The target was an XRE family transcriptional regulator from Clostridium perfringens.

Target sequence: MIMKINNKEYIDKVNELRMLRKRLKLSLKQVGENLNISRSALSQFEAFRATLSNENIKKYERLLEKIQTYR

Starting nanobody, numbered sequentially along the chain: EVQLQASGGGFVQPGGSLRLSCAASGATLSNYDPGWFRQAPGKEREFVSAILNLPVILHYYADSVKGRFTISRDNSKNTVYLQMNSLRAEDTATYYCAWLDSSGRGGGRFYWGQGTQVTVSS

Predicted starting complex, target first:
């Protein structure tokens, strides 16, 4: 695996999700409940201390996109 | 055709409470994400609150109303409510209910009701 390229794309994705979550004023608890992921696991994901599955990253994206339609 | 009727507005002193209702016809509430928006004179319409039909239903609020307003629904009456407590002069606006049609996912469409006036003044 090309770690440097994947790390950059991965880092960019995580930062985008974190920034959008904050702009939408959603807590880690609210997001975690809807992804069935603990607040701690999501916090560690956003801090680059743990990963989420690709499926859960997609679910996170879709959740934020839906909520964004109200803004 | 979906028709929404908002009601329950009025005049109230700061610190007071009002409860808005939005009844729908032509659609079943469970197929939508109901919400409330408001518009003050000279300002753009802004989001207030919504109930999002997610895997865990999310009651979502704008920061300016969080802790003071509560959105709820009664599916048997096809009605959504907004309980507004600790009202402030800045909450003065015409309040609109809206229902997002999320059944088609990519075709999200708001259905809008006529507004109800809320005036908070001493």

All structures and binding outcomes described here were computed rather than measured.

The first variant combined P34A, L54R and F110I, and it seemed from the predictions to bind far less strongly than the starting design. In the binder's CDR2, Leu54 had rested against the target's Asn34, Leu63 and Lys66, while Pro34 (CDR1) grazed the target's Tyr70 and Phe110 (CDR3) leaned on it. The variant could not be placed reliably. Arginine beside a target lysine may have been unfavorable, but no mutation was isolated.

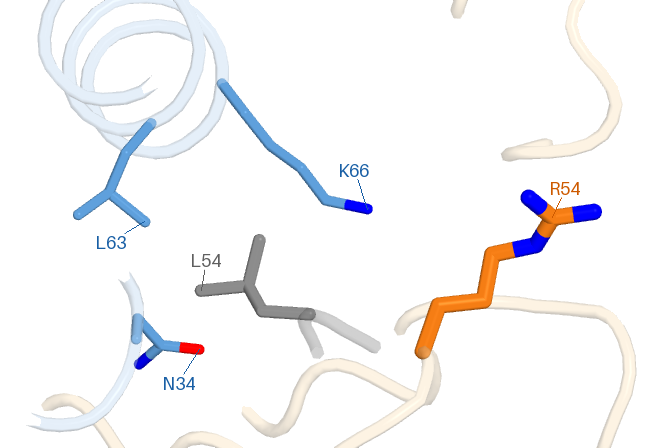
L54R near the target's Asn34, Leu63 and Lys66, with the variant laid onto the earlier pose, the old side chain gray, the new one orange and target residues blue. Dashes in these pictures mark polar contacts in a single prediction; some don't hold up in repeat predictions, and the text doesn't count them.

L52I, N53T, P55D and F110L together were predicted to render the binder less potent than the starting design, still the current lead. In CDR2, Leu52 had lain against the target's Ile67 and Tyr70, Asn53 had made a backbone hydrogen bond to its Lys66, and Pro55 had brushed its Asn34. With no dependable model of the variant, the loss could not be assigned to the loop or to replacing the binder's Phe110.

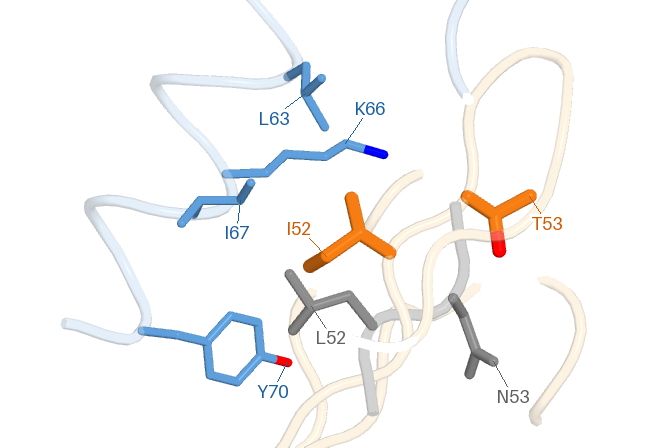
L52I and N53T with the target's Leu63, Lys66, Ile67 and Tyr70.

L100W appeared to have essentially no effect on predicted binding. Leu100 in CDR3 had touched the target's Tyr70, and tryptophan reached Thr69 as well. The position evidently had room for a larger ring but gained little from it, and leucine stayed.

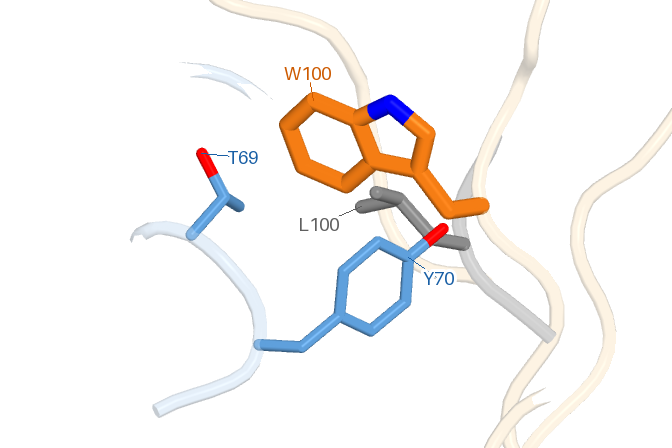
L100W with the target's Thr69 and Tyr70.

The variant carrying A50F, L52V, V56Q and F110V seemed, by computation, to bind less strongly than the current lead. The binder's Ala50, Leu52 and Phe110 had all met the target's Tyr70, while Val56 lay against its Glu33 and made a backbone hydrogen bond to its Asn34. No convincing pose emerged. Resizing three side chains around one tyrosine may have spoiled the fit.

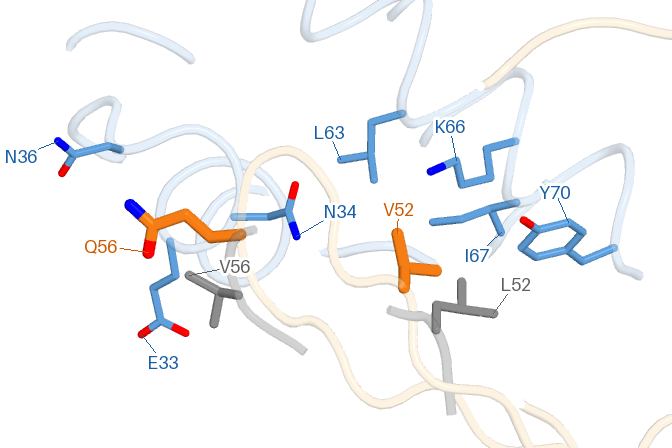
L52V and V56Q with the target's Glu33, Asn34, Asn36, Leu63, Lys66, Ile67 and Tyr70.

D33N, L52F, L54Y and S102Q were predicted to make the binder far less potent than the current lead. Asp33 in CDR1 had formed a salt bridge with the target's Lys66, which Ser102 in CDR3 only skimmed. The variant removed that charge and put aromatic rings where two CDR2 leucines had fitted against the target. Either could have hurt, and its placement was too uncertain to tell.

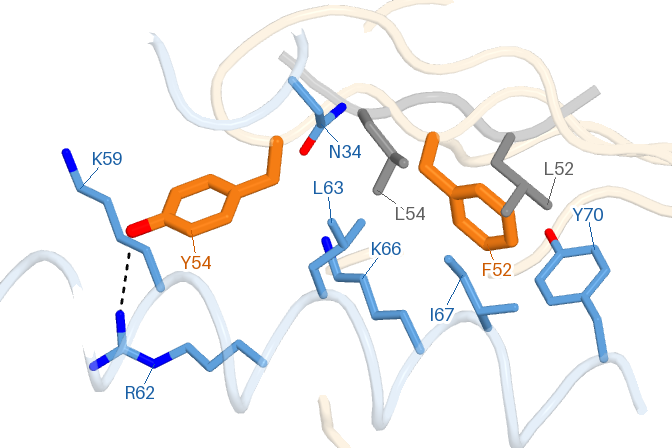
L54Y and L52F with the target's Asn34, Lys59, Arg62, Leu63, Lys66, Ile67 and Tyr70.

D33N alone appeared to impair predicted binding. Besides pairing with the target's Lys66, the binder's Asp33 had touched Tyr70 and shared a backbone hydrogen bond with it. Asparagine has nearly the same shape but no charge, so the charge probably mattered, although there was no trustworthy pose to confirm this.

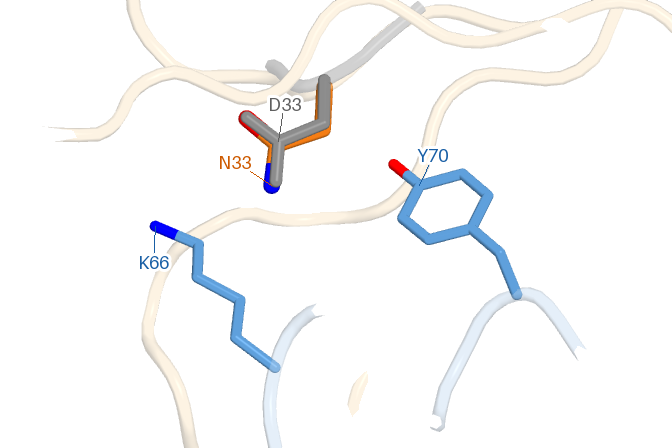
D33N with the target's Lys66 and Tyr70.

In the predictions, the S102D variant seemed to bind about as strongly as the current lead. Aspartate turned the binder's glancing contact with the target's Lys66 into a salt bridge. That lysine already had a partner in the binder's Asp33, which may be why another added little. The mutation was not kept.

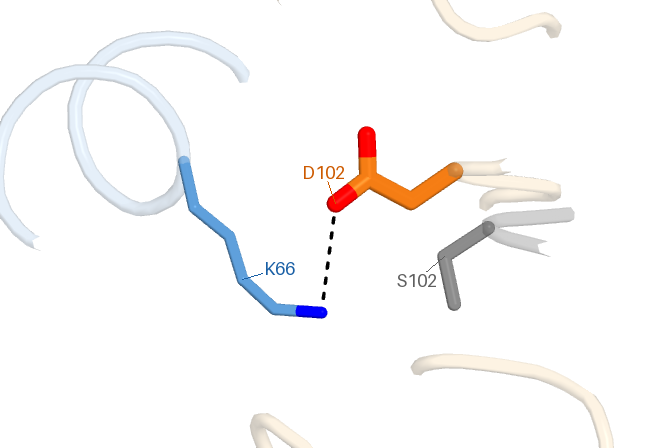
S102D with the target's Lys66.

F110Y was predicted to leave the binder about as potent as the current lead. The binder's Phe110 had leaned on the target's Tyr70, whereas tyrosine held no lasting contact. This suggested that the contact contributed little in this design, and phenylalanine remained.

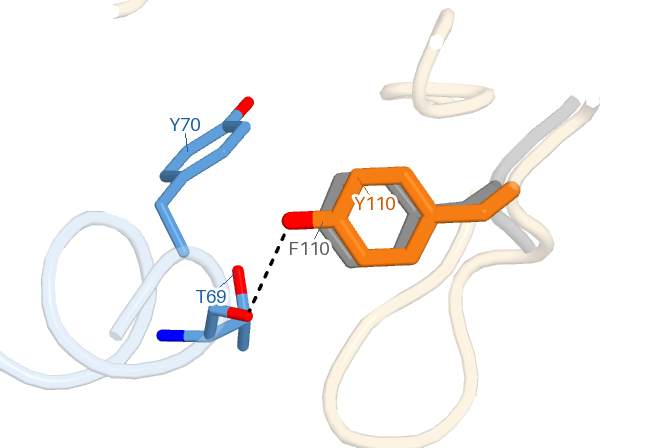
F110Y with the target's Thr69 and Tyr70.

D33R, L52Y and L58F appeared to impair predicted binding severely. The binder's Leu52 had fitted against the target's Ile67 and Tyr70, and Leu58, also in CDR2, against its Gln30. Both became bulkier, and the salt-bridge partner of the target's Lys66 became positive. Repulsion and crowding were both plausible, but the variant had no reliable pose.

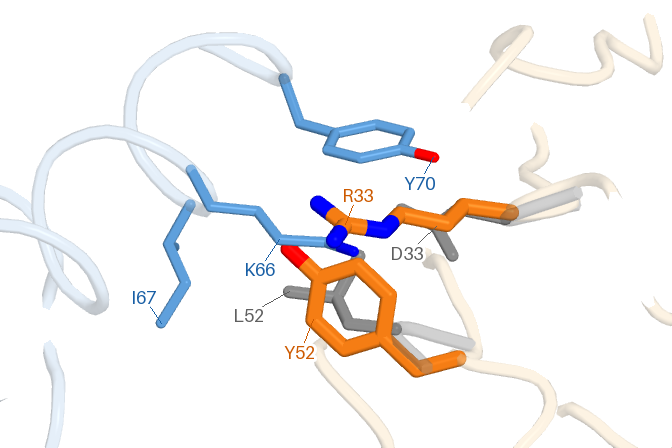
L52Y and D33R with the target's Lys66, Ile67 and Tyr70, the variant laid onto the earlier pose.

It seemed that the L52I variant bound more strongly in the predictions than the current lead. Isoleucine kept the leucine's contacts with the target's Ile67 and Tyr70 and added Lys66. The two side chains are the same size, so branching closer to the backbone probably suited this stretch of target helix. This variant became the current lead, showing that a useful mutation could hide in a losing combination, as L52I had in the second variant.

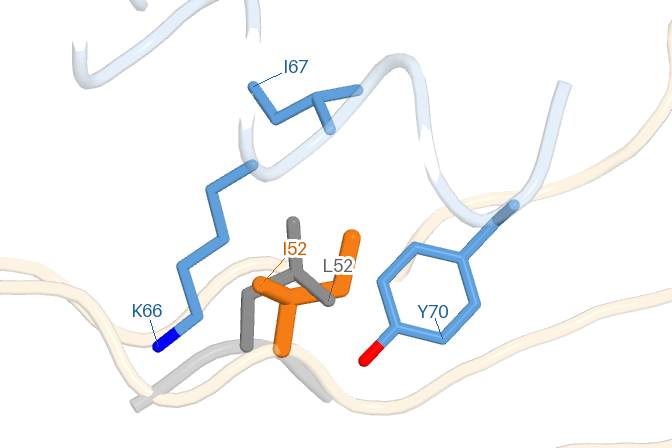
L52I with the target's Lys66, Ile67 and Tyr70.

N53T, G108L and F110N were predicted to render the binder more potent than the current lead. The binder's Thr53 preserved the backbone hydrogen bond to the target's Lys66. In CDR3, position 108 had no persistent contact before or after, and Asn110 gave up the phenylalanine's contacts with the target's Thr69 and Tyr70.

Elsewhere, the binder's Phe47 gained contact with the target's Arg71, but Ala50 lost Tyr70, and both the Asp33 salt bridge and the Ile52 contact with Lys66 disappeared. These changes did not explain the improvement. All three mutations entered the current lead.

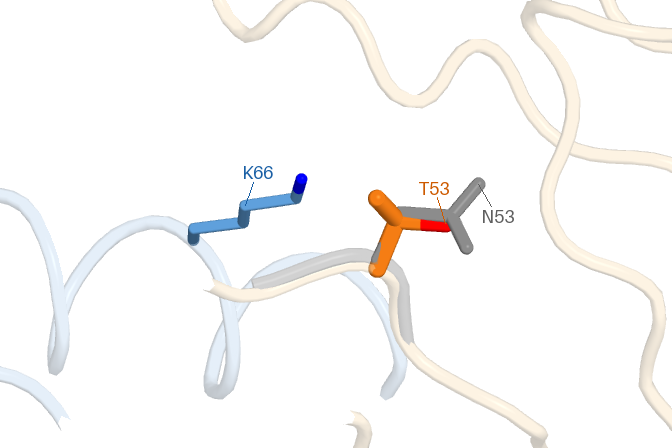
N53T with the target's Lys66.

T28D, I52L, T53N and V56P appeared to impair predicted binding greatly. The binder adopted a different pose, with Leu52 against the target's Asn7 and Lys8 instead of Ile67 and Tyr70. Its Asn53 and Pro56 lost their predecessors' backbone hydrogen bonds to the target's Lys66 and Asn34, while position 28 stayed out of contact. Proline cannot donate a backbone hydrogen bond, which may have contributed, but two adopted mutations had also been undone.

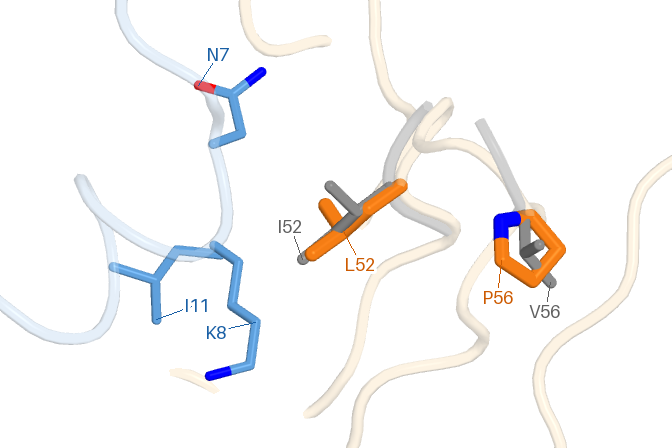
I52L and V56P with the target's Asn7, Lys8 and Ile11, the old binder laid onto the new pose.

The variant with L54I, P55D, V56R and N110F seemed, as modelled, to bind more strongly than the current lead, and its pose shifted. The binder's Leu54 had touched the target's Asn34, Leu63 and Ile67; Ile54 left Ile67 but added Leu35, Lys59, Arg62 and Lys66, whose long carbon chains can suit a hydrophobic neighbor. Where the binder's Pro55 had only rested on Asn34, Asp55 bonded to it backbone to backbone and formed a salt bridge with the target's Lys59. The binder's Arg56 kept the valine's contacts with Glu33 and Asn34, adding a backbone-to-backbone hydrogen bond with Asn34 and a hydrogen bond to the target's Asn36.

The restored Phe110 again met the target's Thr69 and Tyr70, and the binder's Asp33 regained its salt bridge to Lys66, though Ile52 lost touch with Ile67. The richer CDR2 network was a plausible cause of the gain, but no single mutation could be credited. This became the current lead.

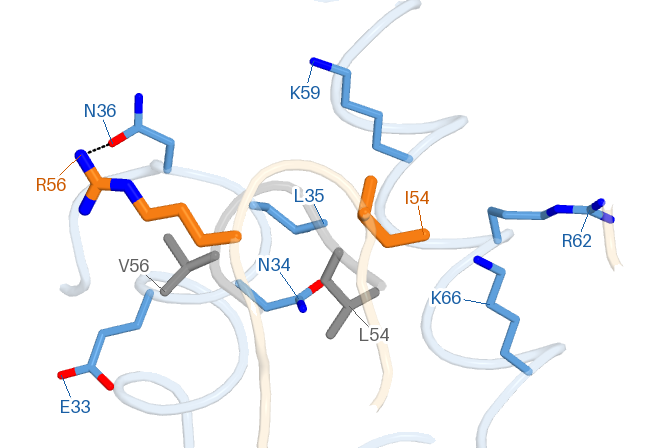
L54I and V56R with the target's Glu33, Asn34, Leu35, Asn36, Lys59, Arg62 and Lys66, the old binder laid onto the new pose.

D33L, G106E and F110D were predicted to leave the binder far less potent than the current lead. Leucine could not sustain the salt bridge from the binder's Asp33 to the target's Lys66, and aspartate put a charge where Phe110 had met the target's Thr69 and Tyr70. Gly106 in CDR3 had only grazed the target's Arg62 and Glu65. No credible pose was available to separate these effects.

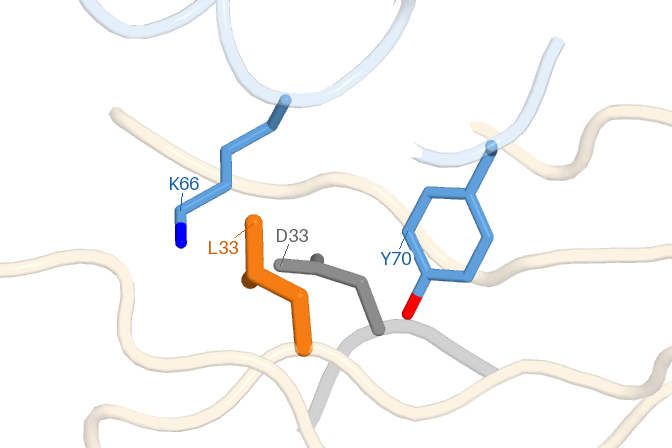
D33L with the target's Lys66 and Tyr70.

S103I appeared to make no real difference to predicted binding. Ser103 in CDR3 had no stable contact, and isoleucine only just reached the target's Arg62. The added hydrophobic surface probably had little to bury itself against, and serine was retained.

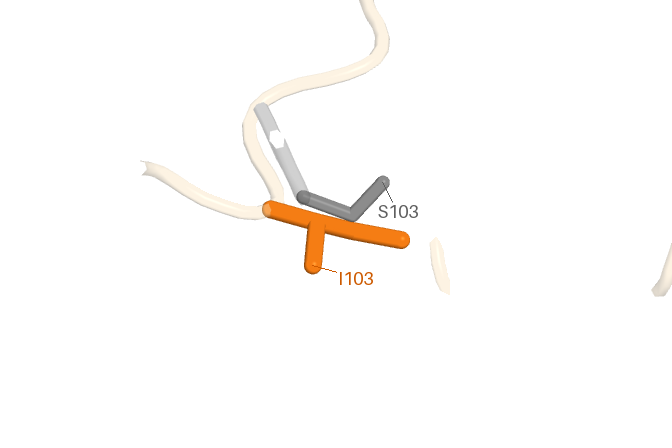
S103I, with no target residue close enough to be drawn.

The G35A variant seemed in the calculations to bind far less strongly than the current lead. Gly35 in CDR1 had made a backbone hydrogen bond to the target's Tyr70, and alanine merely pressed against that residue. The binder's Ile52 regained the target's Ile67, but its Pro34 lost a backbone hydrogen bond to Tyr70, its Asp33 lost packing against Lys66, and its Phe47 lost Arg71. Even a methyl group apparently kept the tyrosine from seating against the binder's backbone.

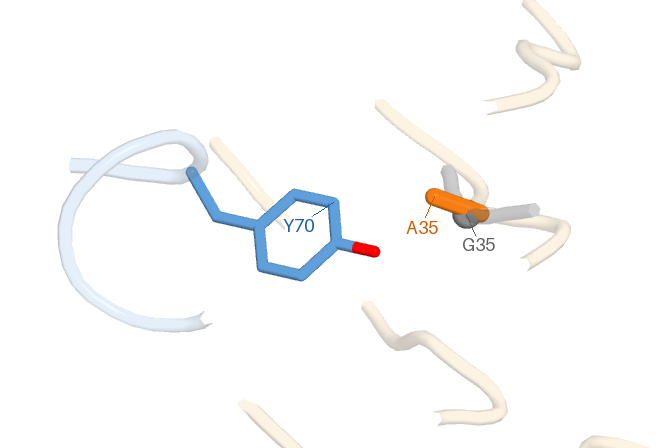
G35A with the target's Tyr70.

I57P was predicted to render the binder more potent than the current lead. Both residues at this CDR2 position only brushed the target's Asn34. The binder's Arg56 lost its packing against that asparagine, and its Pro34 lost the backbone hydrogen bond to the target's Tyr70, so contacts did not account for the gain. Proline may have stiffened the loop in a useful shape. The variant became the current lead.

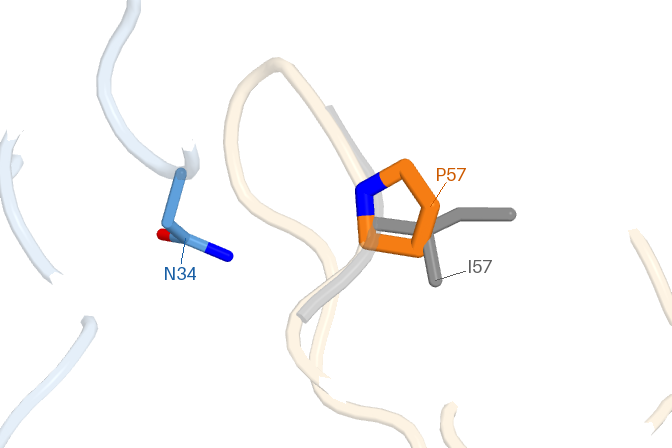
I57P with the target's Asn34.

D33W, A50K and P57S appeared to impair predicted binding severely. They removed the binder's salt bridge to the target's Lys66, put a long charged chain where Ala50 had sat against the target's Tyr70, and gave up the newly adopted proline. Any of these could have been costly, and the variant could not be positioned with confidence.

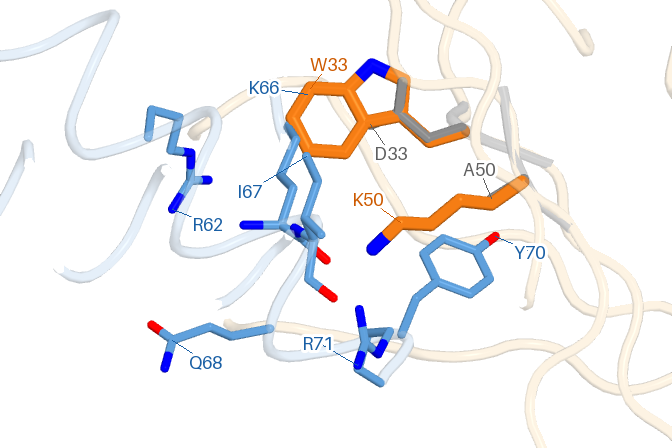
D33W and A50K with the target's Arg62, Lys66, Ile67, Gln68, Tyr70 and Arg71, the variant laid onto the earlier pose.

The best design overall was therefore the I57P variant, which carried L52I, N53T, L54I, P55D, V56R, I57P and G108L. It was predicted to bind far better than the starting nanobody, with a confidently modelled interface.

Final sequence: EVQLQASGGGFVQPGGSLRLSCAASGATLSNYDPGWFRQAPGKEREFVSAIITIDRPLHYYADSVKGRFTISRDNSKNTVYLQMNSLRAEDTATYYCAWLDSSGRGGLRFYWGQGTQVTVSS

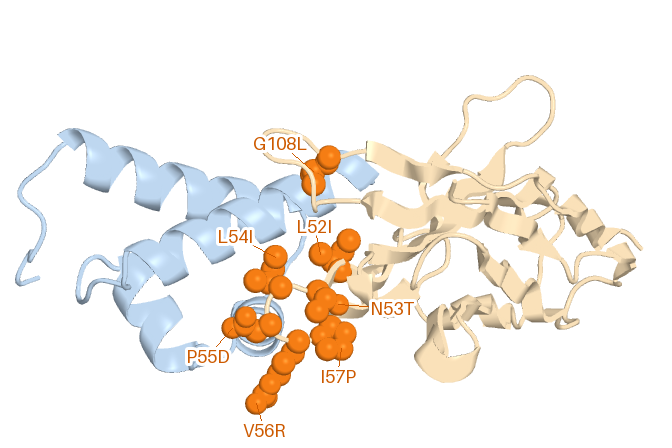
The whole final complex, with the target pale blue, the binder pale orange and the side chains that differ from the start as orange spheres.

The predictions favored a binder that enclosed the target's Tyr70. In the final model, the binder's Phe37, Phe47, Ala50, Ile52, Leu100 and Phe110 surrounded it, and Gly35 made a backbone hydrogen bond to it. Position 35 needed to stay glycine, whereas positions 100 and 110 tolerated some change. Beside the target's Lys66, the predictions favored aspartate at binder position 33: every variant replacing it fared worse, although one improved design kept the residue without the salt bridge.

In CDR2, the favored pattern was isoleucine at 52 and 54 against the target's Leu63 and Lys66, threonine at 53, aspartate at 55 facing its Lys59, arginine at 56 reaching its Asn34 and Asn36, and proline at 57. Of these, only Ile52 and Pro57 were shown to help on their own. At the edges, the binder's Leu108 ended up against the target's Glu65, Lys66 and Thr69, while framework Tyr60 and Asp63, never varied, held the target's Leu24 to Leu26 stretch.

The predictions argued against any side chain at binder position 35 and against removing the charge at 33. Aromatic rings at 50, 52 or 54, positive charges at 33, 50 or 54, and proline at 56 were also disfavored, though only in combination with other mutations. Extra bulk at 100 or 103 and extra charge at 102 brought no predicted benefit.